The target is the LysR substrate binding domain-containing protein from Parafannyhessea umbonata.

Target sequence: MLRRRVVELGVVRTPFAGEGLECRYADPEPMVAVIPRGMSCGERADVVGLEELSAAPLVIYRRFEKILERLFAQAGLPEFVACVNDDARTTCAWACKGLGVGLVPESFLELMSLEGATVKRVDEDSLVTRMAVVWPKGRDLSPLAERFVSMFEAAYAPEAAGDEAADDGTAGRAAES

Starting binder sequence: MEEELVIRLNENVTLSLYYDPEKGRYVIVVKDKSEDEKTETVIEFKSEEEMLKAALKLGPLFS

A model of the two together, with the target as the first chain:
């Protein structure tokens, strides 16, 4: 610590404990279903609902475990969880190997070539997540960290990145800052 | 180098971003502990912008 200055940011997804953090949020993004080849999940080509997902073994992301459990319970549907993983990369890998239907955020797919699986959007409006870049309140950001935050907003929250009144967060557009 | 940006992507993965003046390169070191063994991947860029664009793309992969 004394020998060098370290500027630390986190990139996280909702839900997370935001107390004491400055947060800059990406736009909300939906979850997608990664469906193994040879497994059918729903009749529609590009979308699945909770009812179809209820009938499939699921490979899920630990962050979303409680949200998913609540959604299926509220819909009166059973949930069959084949495994729980810590990130989208691992979740997708298991789905592609045929363990079950993987649920990952849509933005993950921009970086991956999915062999052995097809993708459908999940038709559940409440099943959304937001990335956020975060750092402790009161900390000064280095020029490099500030550029990263600015580029993060431009890439993932373009409407918020352009406003002069950039204040509390990207979703803060709902209220005049 | 005096300035190093460390970004945490999850409990197992961090990125270290810095400029290496001896090589004249911008560097990302990806430290990943989610396997049986720790791994470090070193990626070099000719510009800060390319380094930052790459770091942004790693966010969705791990977060």
């Amino acid at each position: 610590m004394l020998r060098r200055r370290v500027v630390e940011l986190g990139v996280v997804r909702t839900p997370f404990a935001g107390e004491g953090l400055e947060c800059r949020y990406a736009d909300p993004e939906p979850m997608v279903a990664v469906i193994p080849r040879g497994m059918s999940c729903g009749e529609r080509a590009d979308v699945v609902g909770l009812e179809e997902l209820s009938a499939a073994p699921l490979v899920i992301y630990r962050r979303f475990e409680k949200i998913l459990e609540r959604l299926f319970a509220q819909a009166g549907l059973p949930e069959f969880v084949a495994c729980v993983n810590d990130d989208a990369r691992t979740t997708c890998a298991w789905a592609c190997k045929g363990l079950g239907v993987g649920l990952v955020p849509e933005s993950f797919l921009e970086l991956m070539s999915l062999e052995g699986a097809t993708v459908k959007r999940v038709d559940e409006d409440s099943l959304v997540t937001r990335m956020a870049v975060v750092w402790p309140k009161g900390r000064d950001l280095s020029p490099l960290a500030e550029r990263f935050v600015s580029m993060f907003e431009a890439a993932y929250a373009p409407e918020a990145a352009g406003d002069e009144a950039a204040d509390d967060g990207t979703a803060g557009r709902a209220a005049e800052s | 180098m005096e300035e190093e940006l460390v970004i945490r992507l999850n409990e197992n993965v961090t990125l270290s971003l810095y400029y290496d003046p001896e090589k004249g390169r911008y560097v990302i070191v990806v430290k990943d502990k989610s396997e049986d063994e720790k791994t470090e991947t070193v990626i070099e860029f000719k510009s800060e912008e390319e380094m930052l664009k790459a770091a942004l793309k790693l966010g969705p992969l791990f977060s």

Both the structures and the effects on binding reported here were computed, not measured: each effect reflects how a structure prediction model judged the modelled interface.

## Trial 1: E3P and S63T

Together, the swaps E3P and S63T were predicted to be beneficial, and both were carried into the baseline. Binder E3, in the N-terminal loop, had used its side chain to hydrogen-bond the backbone of target L144; P3 gave that up and made only slight contact with target V6. At the C-terminal end, S63 had packed against target V11 and V12. T63 packed against V11 and R13 instead, added a side-chain hydrogen bond to R13, and kept its backbone bond to Y61. Threonine's extra methyl group, alongside a hydroxyl, may suit this mixed surface, although the pair was not separated.

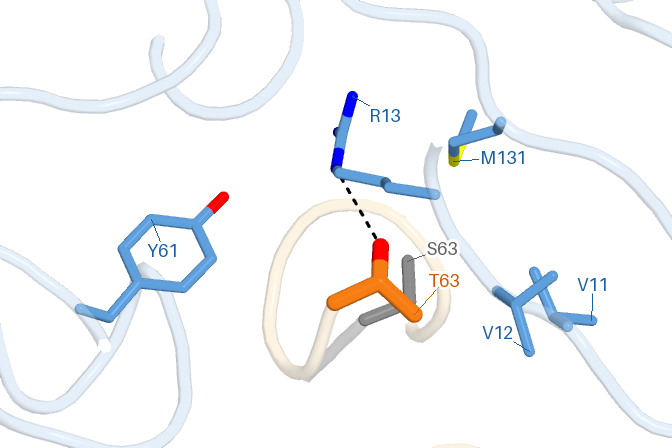
Close-up of S63T, with the old side chain in gray, the new one in orange, and target residues V11, V12, R13, Y61 and M131 in blue. These views use one predicted model apiece and draw its polar contacts as dashes; the text goes by what most predictions agree on, which may be fewer bonds.

## Trial 2: V6F and P60V

The combination of V6F and P60V was predicted to be neutral, so the baseline stayed as it was. Position 6 lies on the binder's first strand, where its backbone pairs with target L9. F6 preserved that pairing and moved its side-chain contact from target E8 to target V6. Near the end of the binder's helix, P60 had touched target S107, L111, M131 and Y156; V60 exchanged Y156 for F108. Binder L56 also lost a backbone hydrogen bond to Y156. Both swaps replaced one hydrophobic side chain with another, which may be why little changed overall.

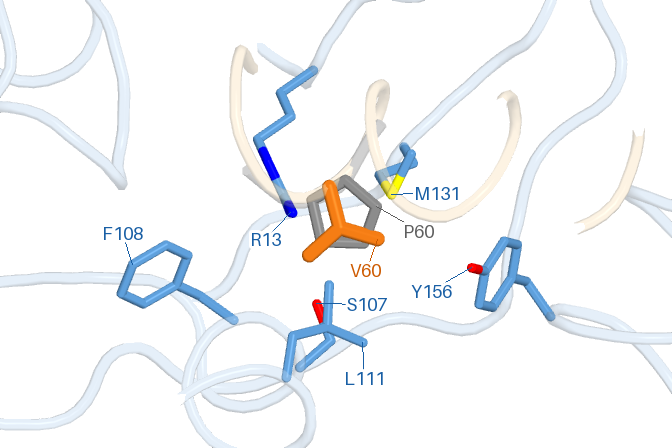
Close-up of P60V, with target residues R13, S107, F108, L111, M131 and Y156.

## Trial 3: K57D and F62N

K57D with F62N brought a predicted gain, and both swaps joined the baseline. They sit near the end of the binder's helix. D57 packed against target L111 just as K57 had. F62 had lain against target R89, whereas N62 formed a hydrogen bond to it. On the first strand, binder V6 gained a backbone pairing with target E8 and contact with V7, and binder L5 reached E8. A polar amide is plausibly a better partner for arginine than a phenyl ring here, but K57D may also have contributed.

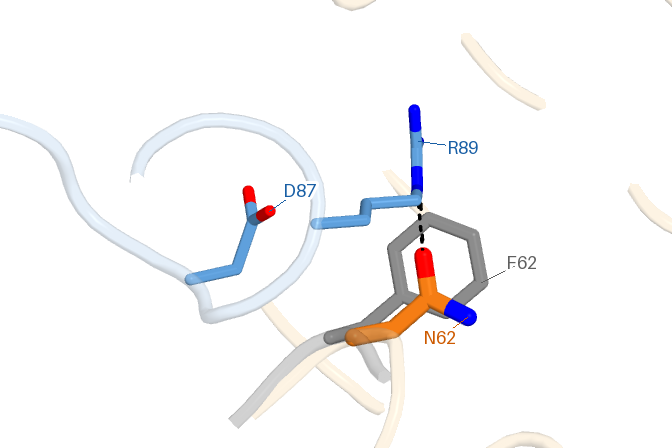
Close-up of F62N, with target residues D87 and R89.

## Trial 4: V6F and L52Y

V6F and L52Y were predicted to be deleterious as a pair, and neither was kept. F6 held the backbone pairing with target E8 and L9 and added contacts with R5 and V6. In the middle of the helix, L52 had packed against target L144, R147, F148 and M151. Y52 replaced its packing on L144 with a side-chain hydrogen bond to that residue's backbone. Around it, binder E48 and M51 also lost contact with L144, and A55 lost F148. The larger, partly polar tyrosine may have disturbed a hydrophobic patch, though V6F was not tested alone.

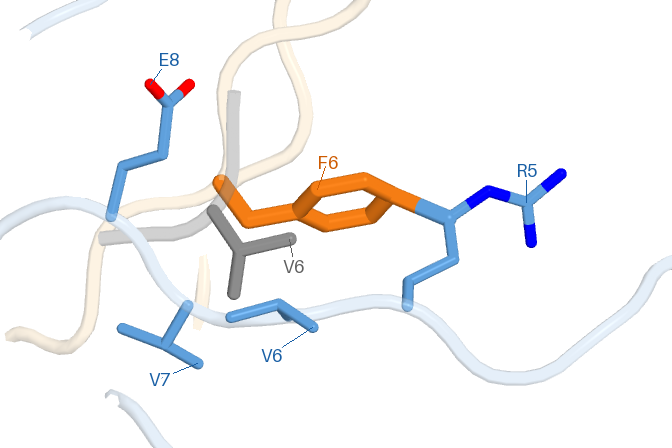
Close-up of V6F, with target residues R5, V6, V7 and E8.

## Trial 5: A55R and L61M

A strong predicted loss followed A55R and L61M, and the baseline was unchanged. A55, on the helix, had rested against target F148. L61, near the helix end, had packed against target F108, L111 and M112 while its backbone paired with R89. With both swaps present, the model could not place the binder with confidence, so there are no dependable new contacts to compare. One possible reason is the long, charged arginine replacing a small alanine beside an aromatic ring; L61M is the milder change chemically, but its share is unknown.

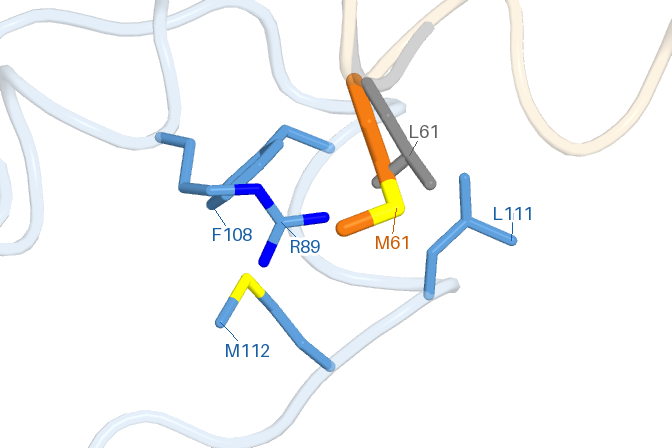
Close-up of L61M, with target residues R89, F108, L111 and M112.

## Trial 6: L9F and L52D

L9F plus L52D was predicted to be strongly deleterious, and the baseline stood. On the first strand, F9 packed against target V11 as L9 had. On the helix, D52 gained a salt bridge with target R147 but, of its former hydrophobic partners, retained only M151. Binder E48 and M51 lost their packing on L144, and A55 lost F148, while L5 gained F148. The likely inference is that a charged group is costly in this greasy patch, and that one salt bridge did not make up for it.

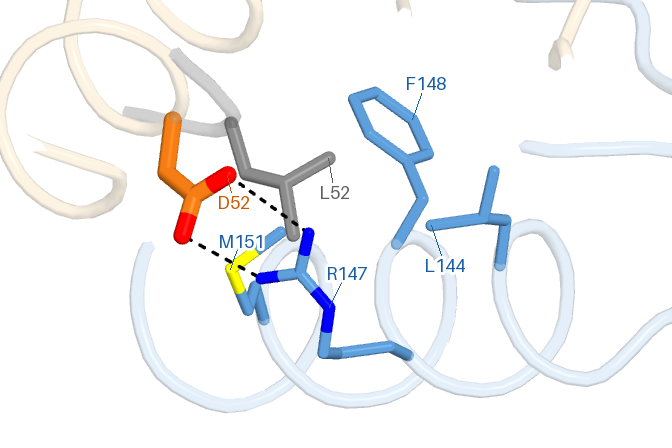
Close-up of L52D, with target residues L144, R147, F148 and M151.

## Trial 7: L5A and R8Q

The swaps L5A and R8Q were predicted to be deleterious together and were not carried forward. Both are on the binder's first strand. L5 had packed against target E8, L9, L144 and A145; the smaller A5 reached only L144 and A145. Q8 kept the backbone pairing with target L9 and V11 that R8 had made. Binder L17 picked up contact with L144. The lost hydrophobic bulk at position 5 is a reasonable explanation, but a contribution from R8Q cannot be excluded.

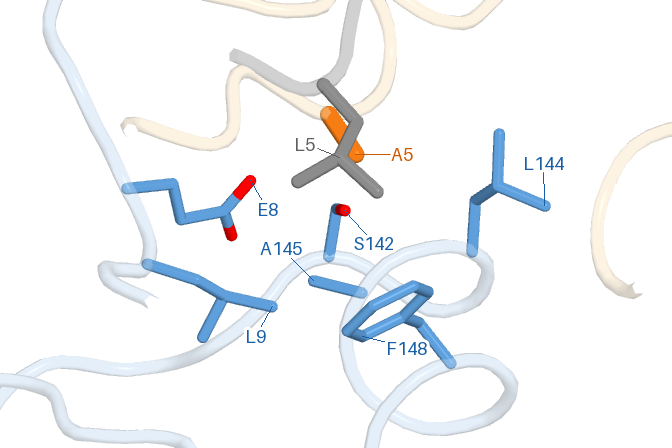
Close-up of L5A, with target residues E8, L9, S142, L144, A145 and F148.

## Trial 8: L52F and L61N

Making L52F and L61N together gave a predicted loss, leaving the baseline in place. F52 touched the same four target residues as L52: L144, R147, F148 and M151. The clearer change was at position 61, where N61 lost the backbone pairing with target R89 and made only glancing contact with F108 and L111. Elsewhere, binder E2 gained a salt bridge with R147, but E48 and M51 lost L144. Polar asparagine probably suits the hydrophobic surroundings of position 61 poorly, though L52F may have added to the loss.

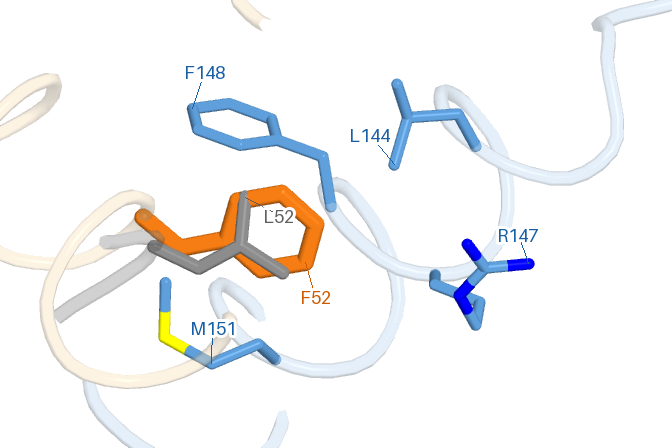
Close-up of L52F, with target residues L144, R147, F148 and M151.

## Trial 9: R8Q and L61W

R8Q combined with L61W was predicted to be deleterious, and the baseline did not change. Q8 again kept the strand pairing with target L9 and V11. W61 retained the backbone pairing with target R89 and the packing on F108 and M112; it gained side-chain contact with R89 but lost L111. Tryptophan may simply be too large to fit here as leucine does. The contacts alone do not settle the matter, and R8Q was present as well.

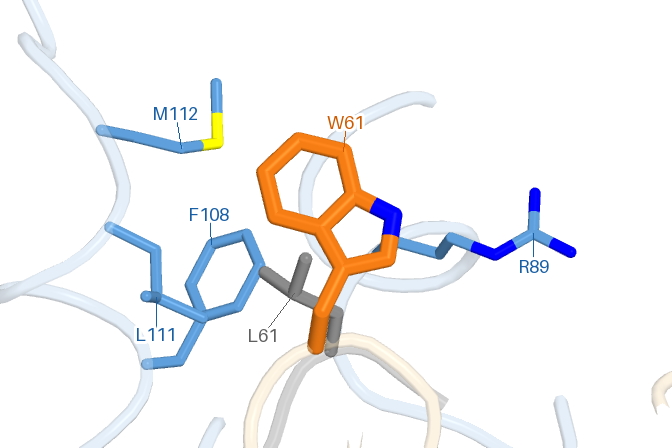
Close-up of L61W, with target residues R89, F108, L111 and M112.

## Trial 10: Y26W and P60V

Y26W and P60V were jointly predicted to be beneficial, and both entered the baseline. Y26, on the binder's third strand, had no lasting contact with the target, and W26 made only a faint one with L144. At the helix end, V60 packed against target S107, F108, L111 and M131 and formed a backbone hydrogen bond to R13, giving up P60's contact with Y156. Binder E4 gained contact with R5, while L56 lost its backbone bond to Y156. Valine's hydrophobic side chain fits these neighbors, but P60V had been neutral beside V6F, so the source of the gain remains open.

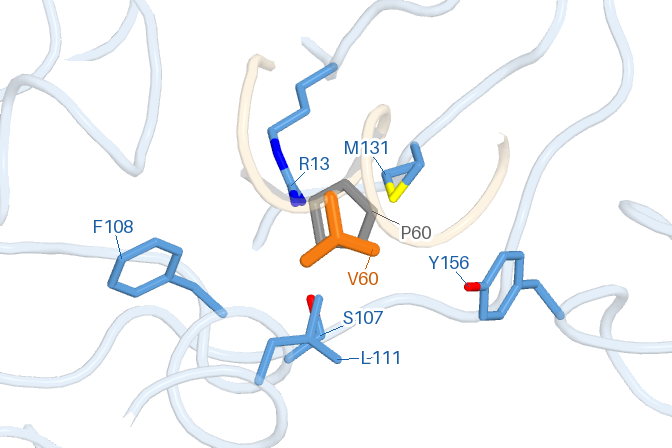
Close-up of P60V, with target residues R13, S107, F108, L111, M131 and Y156.

## Trial 11: L52I and L56P

L52I and L56P carried a large predicted loss, and neither was retained. Both lie on the helix face that meets the target. I52 kept R147, F148 and M151 and added L144, while P56 touched the same residues as L56: F148, M151, F152 and Y156. The contact lists therefore do not explain the result. A likely cause is that proline disrupts the regular hydrogen bonding of a helix, here in the segment carrying much of the interface, though L52I was not tested separately.

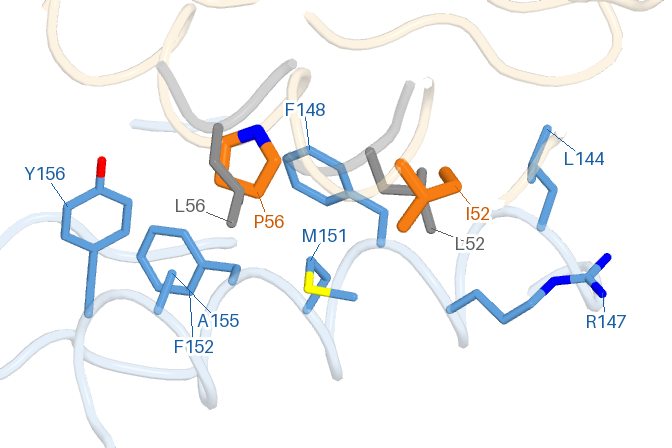
Close-up of L56P and L52I, with target residues L144, R147, F148, M151, F152, A155 and Y156.

## Trial 12: S16N and L17R

S16N with L17R was predicted to be strongly deleterious, so the baseline remained. These neighbors sit on the binder's second strand. S16 had hydrogen-bonded target R5, and L17 had lightly touched target L144. The model gave no trustworthy placement for the variant, so its new contacts cannot be read. Putting a charged arginine in place of a hydrophobic leucine beside L144 is a plausible problem, but S16N also altered a residue that had been bonding to the target.

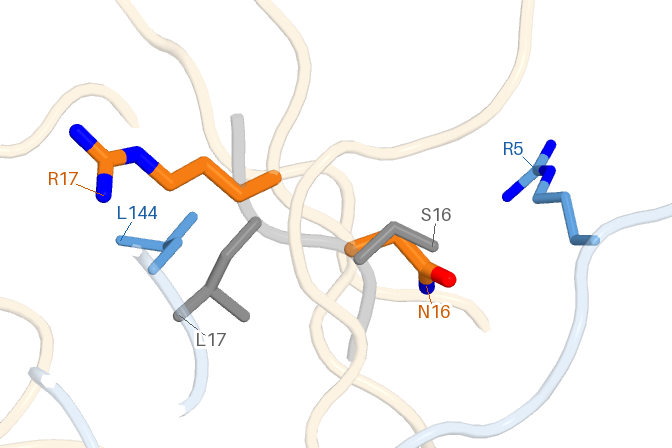
S16N and L17R laid onto the earlier design's pose, with target residues R5 and L144.

## Trial 13: E2W and A55F

A predicted loss came with E2W and A55F, and the baseline was kept. In the N-terminal loop, E2 had formed a salt bridge with target R147; W2 had no steady contact. On the helix, F55 packed against target V11, F148 and F152, where A55 had met only F148. Yet binder E48 and M51 lost L144, and L52 lost R147. The loss of a negative charge opposite arginine is one likely factor; crowding by the larger F55 is another, and the two cannot be told apart.

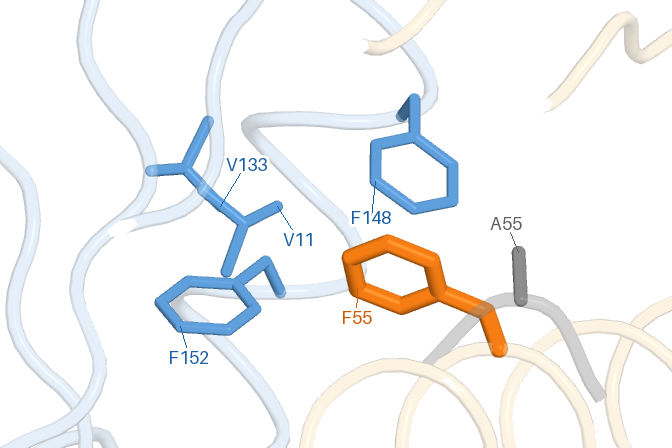
Close-up of A55F, with target residues V11, V133, F148 and F152.

## Trial 14: K31R and L56A

K31R and L56A made no clear predicted difference, and the baseline was left alone. On the third strand, R31 lay against target R5 just as K31 had, with the same unfavorable pairing of like charges. On the helix, A56 kept target F152 and Y156 but lost F148 and M151. Binder K53 gained contact with M151 and A155, which may have offset some of the lost bulk.

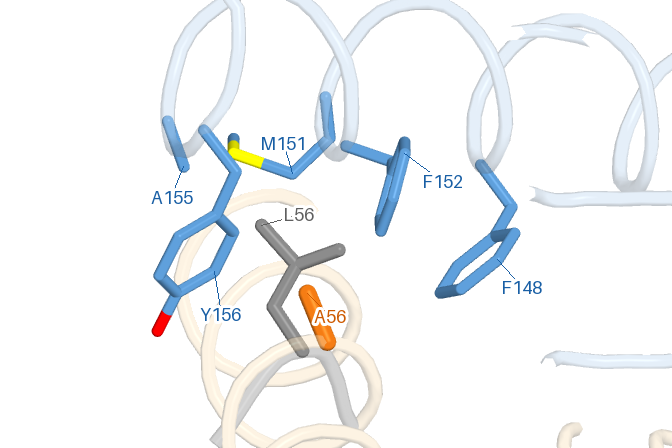
Close-up of L56A, with target residues F148, M151, F152, A155 and Y156.

## Trial 15: R8F and L61I

Swapping in R8F and L61I was predicted to be neutral, and neither swap was adopted. F8 kept the strand pairing with target L9 and V11 and added packing on V7. I61 kept the backbone pairing with target R89 and the contacts with F108 and L111, gaining side-chain contact with R89 and losing M112. Isoleucine is close to leucine in size and polarity, which fits the small effect.

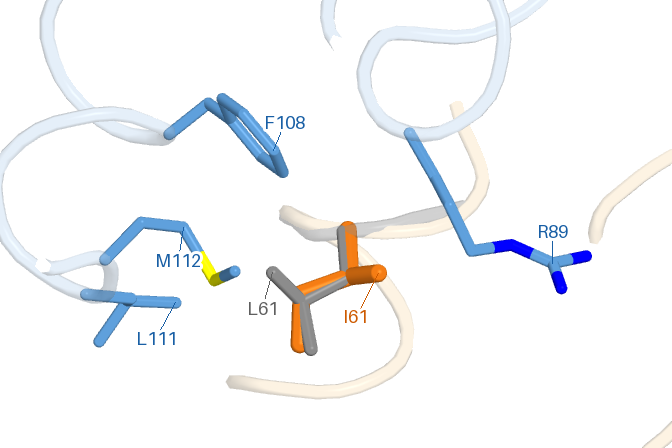
Close-up of L61I, with target residues R89, F108, L111 and M112.

## Trial 16: V6F and T63V

V6F and T63V were predicted to be deleterious, and the baseline held. F6 kept the backbone pairing with target E8 and L9 and added contact with target V6. T63 had come to bond R13 through both side chain and backbone, and to pair with the backbone of A88. V63 lost all of these, keeping its backbone bond to Y61 and packing on V11, V12 and R13. Valine has no hydroxyl to bond R13, a likely part of the loss, although V6F accompanied it.

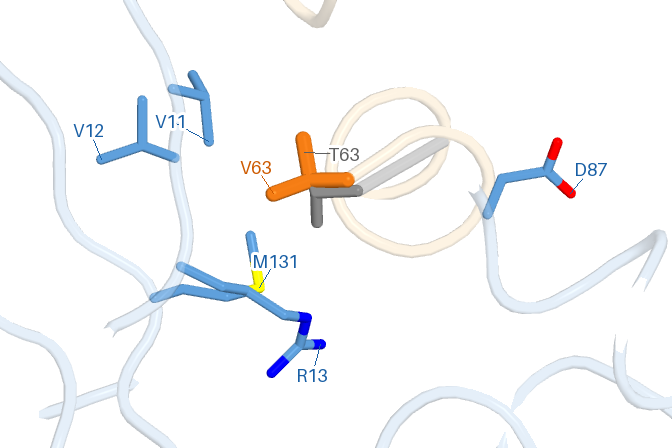
Close-up of T63V, with target residues V11, V12, R13, D87 and M131.

## Trial 17: L9F and N10Y

L9F together with N10Y was predicted to be deleterious, and both were dropped. F9 again met target V11 as L9 had. Y10 gained a good deal over N10, which had only brushed target D87: it packed against V12 and R63 and used its side chain to hydrogen-bond R63 and the backbone of R13. At the same time, binder E4 lost R5 and T63 lost its pairing with A88. The contacts do not clearly explain why the new bonds failed to help.

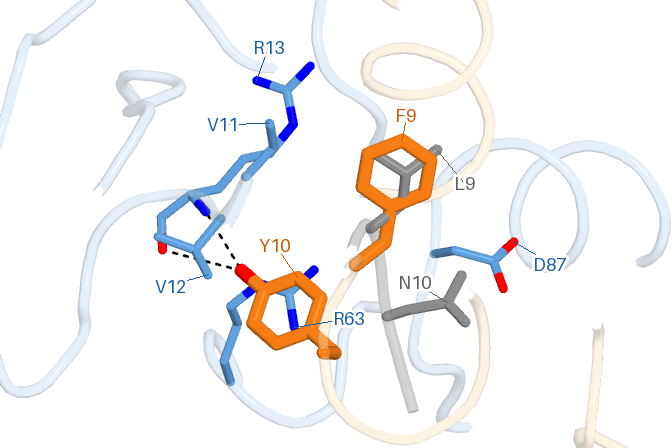
Close-up of N10Y and L9F, with target residues V11, V12, R13, R63 and D87.

## Trial 18: E48Q and L52A

E48Q and L52A were predicted to be deleterious as a pair, and the baseline was unchanged. Both positions are on the helix. E48 had formed a salt bridge with target R147 and packed against L144; Q48 made a hydrogen bond to R147 and lost L144. A52 kept only M151, where L52 had also met R147 and F148. Lost charge and lost hydrophobic bulk both offer plausible reasons, and the trial does not separate them.

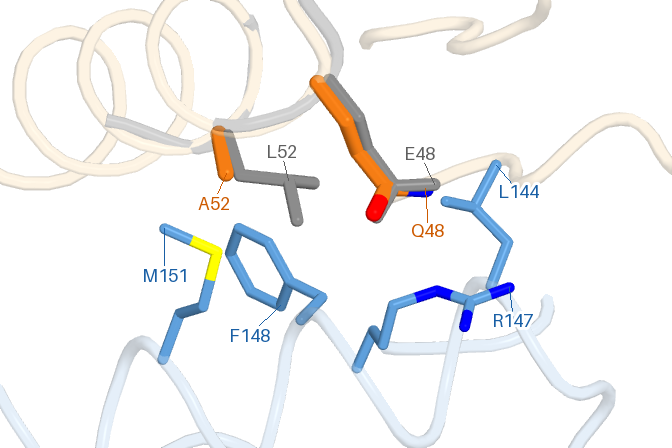
Close-up of L52A and E48Q, with target residues L144, R147, F148 and M151.

## Final design

The best design was the baseline set in trial 10, carrying E3P, Y26W, K57D, P60V, F62N and S63T. It was predicted to bind far better than the starting binder, with a confidently modelled interface.

Final binder sequence: MEPELVIRLNENVTLSLYYDPEKGRWVIVVKDKSEDEKTETVIEFKSEEEMLKAALDLGVLNT

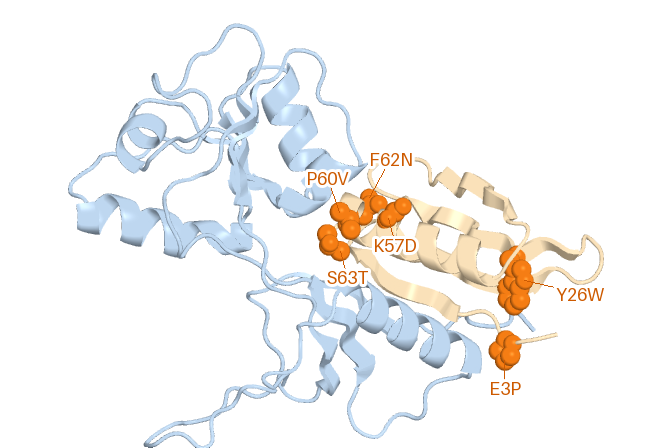
The whole final complex, with the target in pale blue, the binder in pale orange, and the side chains that differ from the start as orange spheres.

## What this target wants from a binder

The predictions favor a hydrophobic helix face against target L144, F148, M151, F152 and Y156. Leucine at position 52 is the best-supported choice: tyrosine, aspartate, phenylalanine, isoleucine and alanine all appeared in losing pairs. Position 55 seems to need a small residue, since arginine and phenylalanine both came with losses. Position 56 tolerated alanine, but proline there is best avoided. Position 61 favors leucine or isoleucine over methionine, asparagine or tryptophan, and valine is well accommodated at position 60.

On the first strand, backbone pairing with target E8, L9 and V11 carries much of the contact, and leucine at position 5 adds useful bulk. Side-chain changes at positions 6, 8 and 9 kept the pairing without a predicted gain in any pair.

The target's arginines favor acidic or hydrogen-bonding partners: E2 and E48 for R147, E4 and S16 for R5, D32 and N62 for R89, and T63 for R13. Losing the charge at position 2 or 48, or the hydroxyl at 63, coincided with predicted losses. Arginine at position 17 is also a poor prospect. Because every trial changed two residues, these preferences are strongest where several trials agree, and remain tentative elsewhere.